Mutations in a minibinder against a Prochlorococcus DUF1257 protein

The site on this DUF1257 domain-containing protein from Prochlorococcus poses a mixed chemical problem. An exposed strand offers backbone groups for hydrogen bonding, a neighbouring helix adds nonpolar surface, and charged side chains border both. A binder has to cover the nonpolar patch while leaving the polar groups with partners or access to water. All structures and binding effects described here are computed, and none has been measured.

Target sequence: MSHFSTIKTQLREAEPLIKAITQLGYEINKEEKFVKGYNGQFTAVDISMDLPEDTKVGFKWDNNSNAYELVTDLDLWKFNIPVERFISKVTQMYAYHTIISKTEDDGYQIVEQKNKNDGSIELVLTKWES

Starting binder, 63 residues: MKKLTIEISLPAPDIEATFERNKASAERAAAAGGNLDLLLDIVRKNPNVPLVFTFEFVDEDEQ

A model of the two together, with the target as the first chain:
Amino acid sequence: MSHFSTIKTQLREAEPLIKAITQLGYEINKEEKFVKGYNGQFTAVDISMDLPEDTKVGFKWDNNSNAYELVTDLDLWKFNIPVERFISKVTQMYAYHTIISKTEDDGYQIVEQKNKNDGSIELVLTKWES
Amino acid sequence: MKKLTIEISLPAPDIEATFERNKASAERAAAAGGNLDLLLDIVRKNPNVPLVFTFEFVDEDEQ
């Protein structure tokens, strides 16, 4: 059995995915597109990032699901946010960037953004038509 | 002024019910005057995700 695990996601577009990762404060490896695992093993990914506590993770396009899969060595996952919660946060921020793009195209401007105590994001947007 | 409020909630355990709930929320906001094509596009860009979207639309200058 490989030390690398893959976890299915519903993340289908690179641009909002990269924006989501960056806005969450994580650093994308632009020069190295692999994830390092136990005992010096490597696996290729399309997007690679370093998380706190020397946790390595990547996203790799999967033609079967037509979406990105998260790739990591779960034995080396030391980040204090569980991988499933990490995926949920990325998914939420991905949707946020999708919404910003679509509403801006329709002429809306953001006038308020709140991060609520339950972890939800609330946006108030306005559009003026003369 | 047209005012759109969007809430993006973390996560729902039932993905199929979540999609129909998100679609229903978009349709309610559209019935209030919102742009249905815009709201459905947001929902379709996020199919089967464990997120809940709540849309509210108000046209405040039409009083």

The binder's first strand pairs with the target's, with backbone hydrogen bonds from binder K2, L4, I6 and I8 to target K127, L125, L123 and I121, respectively. Its second helix lays L38 and I42 against the target helix around K102. Each variant is made from, and compared with, the working design, meaning the best one so far. All mutations are in the binder.

E7→D with L38→V, compared with the starting design, produces looser predicted binding. The shorter D7 keeps the salt bridge to target K116, but loses the hydrogen bond and packing with S120 and lies near the like charge of E122 instead of D118. V38 still touches target K102 and D106 but no longer reaches T103 or Y108. Either shortening could be responsible, and neither is kept.

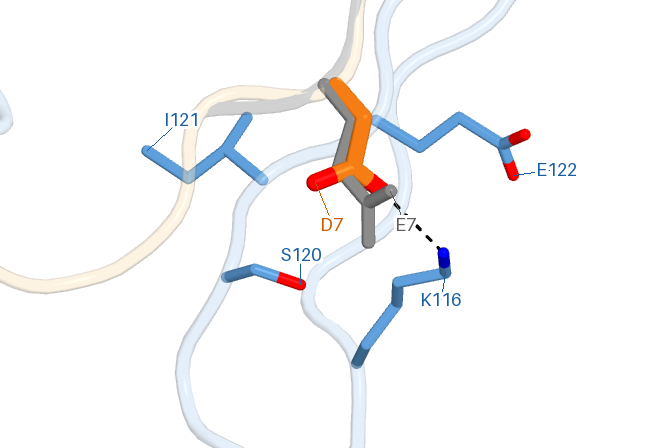
E7→D near target K116, S120 and E122, with the old side chain gray, the new one orange and target residues blue. In every panel, a dashed line is a polar contact in that particular model; the text follows the consensus of the predictions, so the two can differ.

Were the binder to take on E7→Y, I42→V and D61→E, the expected result would be weaker binding. Y7 rests on target E122, giving up the salt bridge to K116 and the hydrogen bond to S120. V42 keeps target I99 but loses K102, and loop position 61 makes no lasting contact either way. The starting design stays.

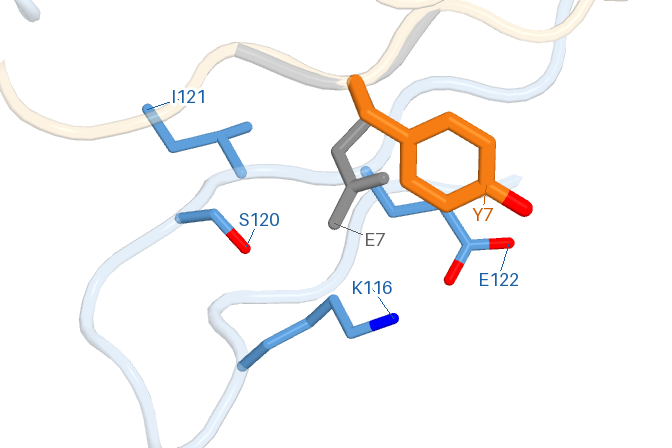
E7→Y beside target K116, S120 and E122.

When K2→R, L10→H and K45→Y are introduced, predicted binding is essentially unchanged. R2 preserves the backbone bond to target K127 and the salt bridge to E129, while H10 touches target D118 in place of G119. Y45 trades a salt bridge with target E13 for a hydrogen bond, meets Y94 and removes a positive charge beside K102. These exchanges may offset one another, and they are not adopted.

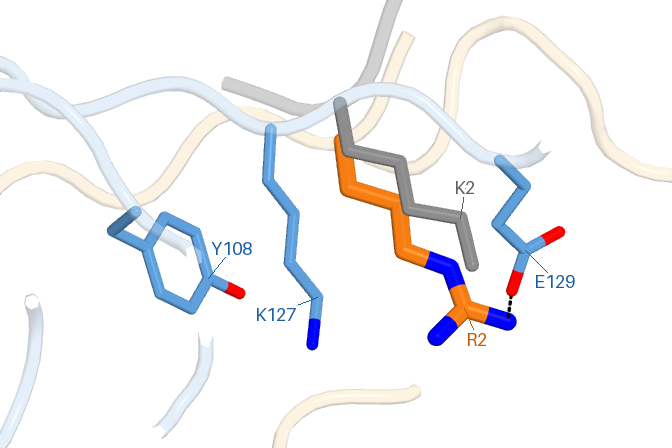
K2→R with target Y108, K127 and E129.

The variant with L4→I, N46→W and N48→Y, modelled with the target, appears to be a weaker binder. I4 and Y48 retain the old contacts, and W46 spreads over target T91, Y94 and A95, where asparagine only grazed the helix. However, binder V49 loses target T91 and binder F53 loses target A95, so the bulky indole may displace its neighbours. The variant is dropped.

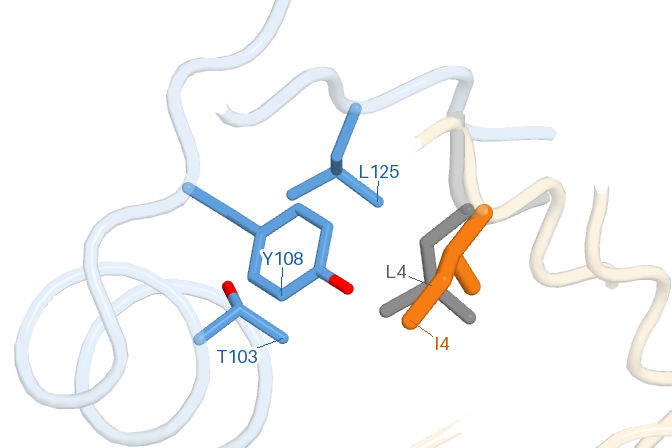
L4→I among target T103, Y108 and L125.

S9→G with D41→E probably makes a better binder, according to the prediction. S9, in the loop after the first strand, only brushes target S120, whereas G9 forms a backbone hydrogen bond to target Q92, perhaps because glycine permits a backbone shape that serine resists. E41 keeps the packing and salt bridge that aspartate made with target K102. Their contributions cannot be separated, and both enter the working design.

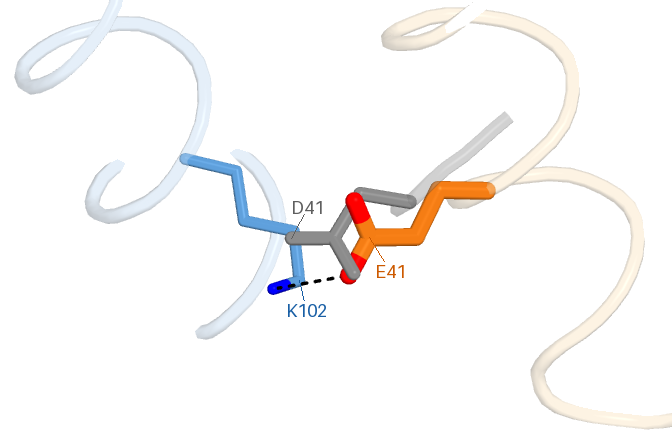
D41→E next to target K102.

Set against this new working design, E7→G, I8→N and L51→F produce far looser predicted binding. The variant cannot be placed reliably on the target, so only the old contacts offer clues. Glycine removes the charge that paired with target K116, asparagine puts a polar amide where I8 met target Y96, I99 and L123, and phenylalanine adds bulk where L51 met target T91 and Q92. None is retained.

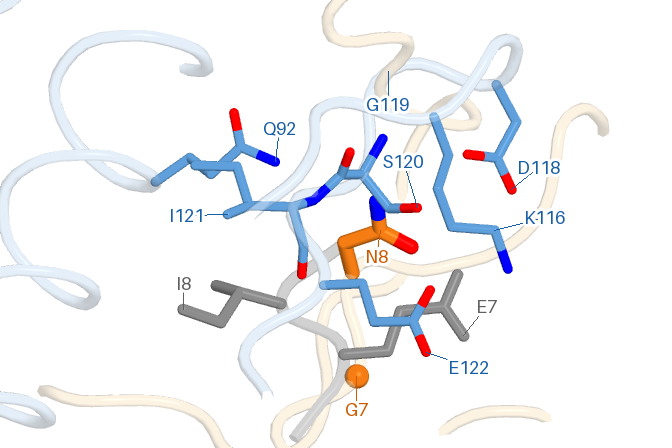
I8→N and E7→G, laid onto the earlier design's pose, near target Q92, K116 and I121.

With M1→W, I8→L and E41→V, the result would be a large loss of predicted binding. Again no dependable complex emerges. V41 cannot form the salt bridge to target K102, W1 is larger than the methionine that lay on target T126 and W128, and L8 moves a branch point within the nonpolar patch. Any of these could matter, and all are discarded.

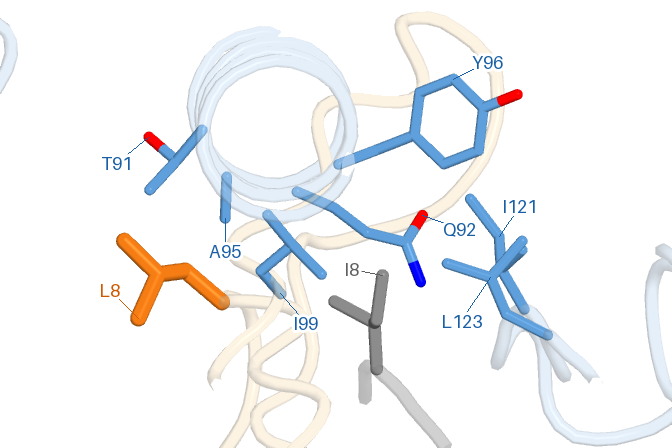
I8→L, superimposed on the earlier design's pose, with target Y96, I99 and L123.

When I6→R and E7→Y are introduced, computed binding is greatly weakened, and the binder's position becomes uncertain. I6 lay against target I99 and L125, where burying arginine's charge would probably be costly. Tyrosine also removes the acidic partner of target K116. The working design stands.

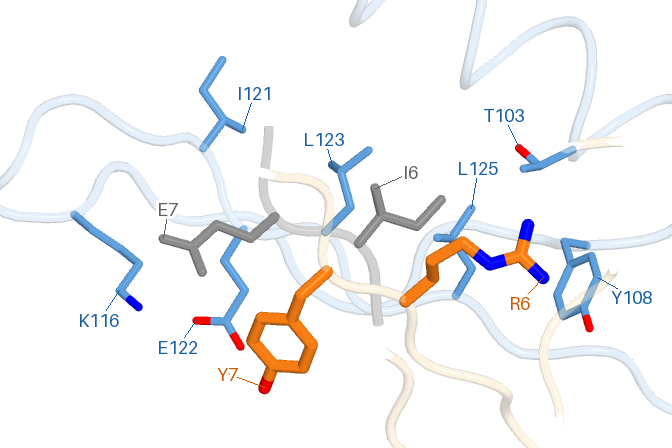
I6→R and E7→Y, placed on the earlier design's pose, near target K116, L123 and L125.

The L10→F variant, modelled in the complex, seems no different as a binder. In the working design, loop residue L10 touches target Q92, and the ring extends this to S88 and G119. The added surface contact brings no evident benefit, so leucine stays.

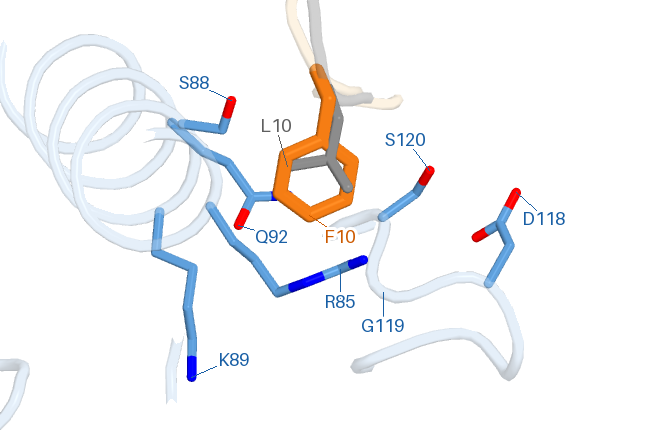
L10→F near target S88, Q92 and G119.

T5→I, K45→L and N48→D together give what is predicted to be a better binder. I5 keeps target E122 and adds the nonpolar V124, while neighbouring binder L4 gains packing against target L125. L45 removes a positive charge near target K102 and settles on A95 and T98. D48 adds a hydrogen bond to the existing contact with target Q10. Each change is plausibly helpful, though none is isolated, and all are carried forward.

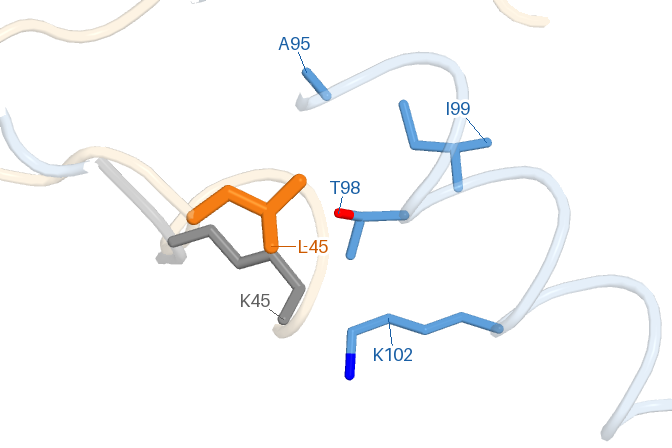
K45→L with target A95, T98, I99 and K102.

L10→F, now compared with the updated working design, produces equivalent predicted binding. The ring reaches target S88, K89 and G119 as well as Q92, but binder G9 loses its hydrogen bond to Q92. Gain and loss may cancel, and leucine is again retained.

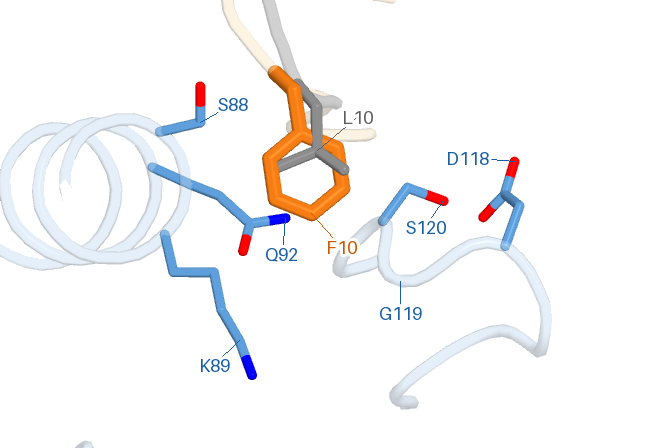
L10→F alongside target S88, K89, Q92 and G119.

Were the binder to take on I42→L and P50→L, a large loss of binding would be expected. L42 keeps target I99 and adds K102, and loop position 50 has no persistent contact before or after. Nearby, binder L45 loses target A95, and binder D48 exchanges its hydrogen bond to target Q10 for a salt bridge with R12. These contacts do not explain so large a drop, although losing proline may loosen the loop. Both mutations are set aside.

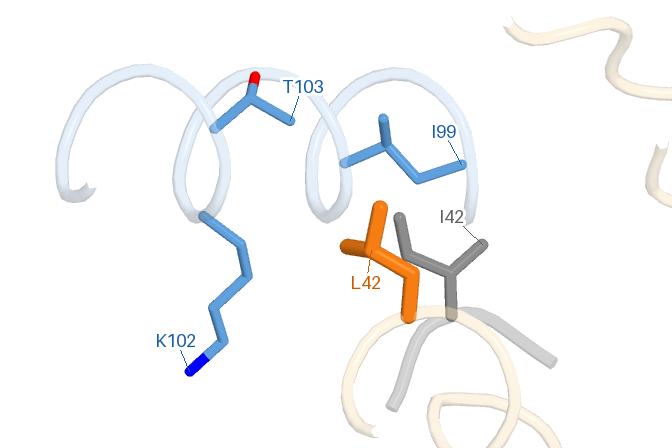
I42→L beside target I99, K102 and T103.

When G9→A alone is introduced, predicted binding is sharply weakened. A9 only skims target Q92 and S120, and the backbone bond to Q92 disappears. Binder L4 and I8 also lose packing against target L125 and L123, respectively. Since serine lacked that bond too, even a small side chain probably disfavours the loop shape that seats the strand. Glycine stays.

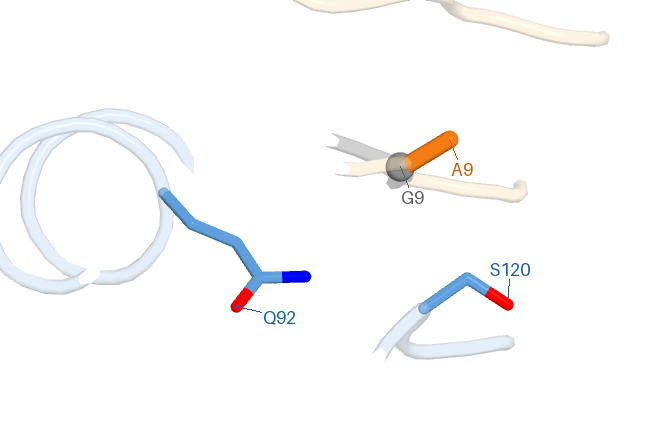
G9→A with target Q92 and S120.

The variant carrying I6→F and L10→F appears, as modelled, to be a much weaker binder. F6 adds target T103 and L123 to I99 and L125, but binder I8 loses target L123 and binder I5 loses target E122. F10 makes the same contacts as when it was neutral alone, which points to F6, whose ring may crowd the space between target helix and strand. The pair is rejected.

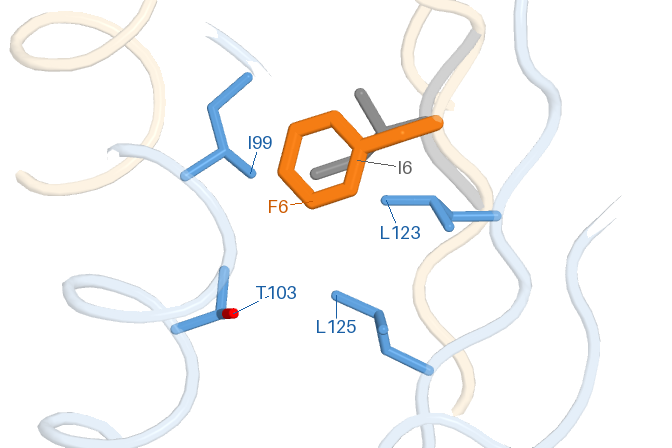
I6→F among target I99, T103, L123 and L125.

L4→I with I8→W is predicted to make a far worse binder. I4 keeps leucine's contacts. W8 adds packing with target A95 and I121 and a hydrogen bond to the Q92 backbone, yet binder G9 and D48 lose their hydrogen bonds to target Q92 and Q10. The indole may be too large, although I4, also present in an earlier unfavourable variant, could share the blame. Neither is kept.

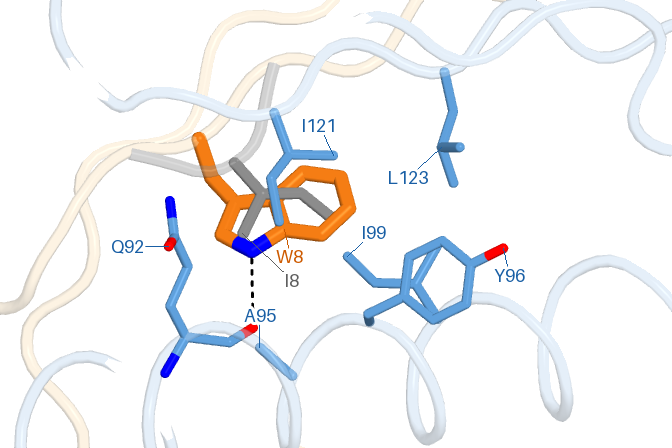
I8→W with target Q92, A95, Y96, I99 and L123.

F57→E, compared with the working design, produces tighter predicted binding. F57, on the second strand, scarcely reaches target Y108, and E57 has no stable target contact, so local contacts do not explain the gain. Elsewhere, binder P11, I15 and L38 gain target T91, Q10 and Y108, respectively, while binder L4 loses packing with target L125 and binder L45 leaves target A95 and T98. The binder may settle a little differently as a whole. The mutation is kept.

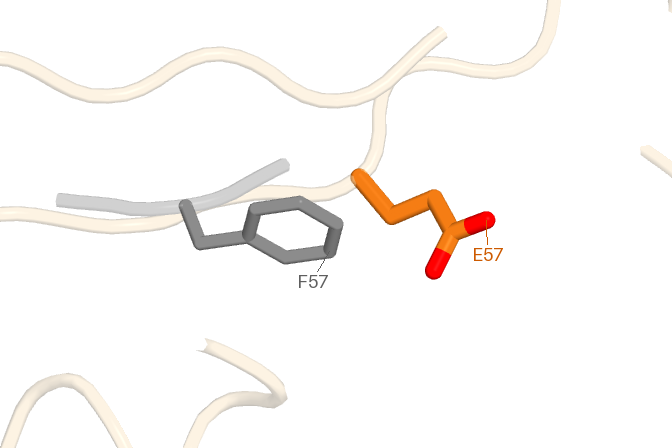
F57→E, with the old binder laid onto the new pose and no target residue near enough to draw.

This last variant is the best design overall. It carries T5→I, S9→G, D41→E, K45→L, N48→D and F57→E, has a confidently modelled interface, and is predicted to bind far better than the start.

Final sequence: MKKLIIEIGLPAPDIEATFERNKASAERAAAAGGNLDLLLEIVRLNPDVPLVFTFEEVDEDEQ

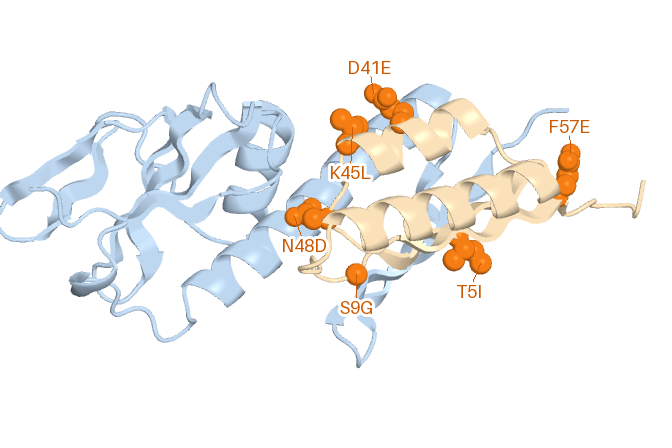
The final complex, with the target pale blue, the binder pale orange and side chains that differ from the start as orange spheres.

For this target, the predictions favor a binder strand paired through the backbone at positions 2, 4, 6 and 8, with medium-sized aliphatic side chains facing the nonpolar patch: L4 on target Y108, and I6 and I8 around target I99. Glycine at position 9 has the clearest individual support, probably because it lets the backbone reach target Q92. The favored designs keep L38 and I42 against the target helix and place acids at positions 7 and 41, opposite target K116 and K102. Nonpolar residues at 5 and 45 with aspartate at 48 are favored as a group, and glutamate is preferred to phenylalanine at 57, outside the direct interface.

The predictions argue against a side chain at position 9 and, on evidence from combined mutations, against charged, polar or aromatic replacements at 6 and 8, shorter side chains at 7, 38 and 42, and loss of P50. Even exchanges between leucine and isoleucine at 4, 8 and 42 appear only in variants predicted to bind worse. Extra contact alone is a poor guide, since larger rings touch more of this target at 6, 8, 10 and 46 without improving predicted binding.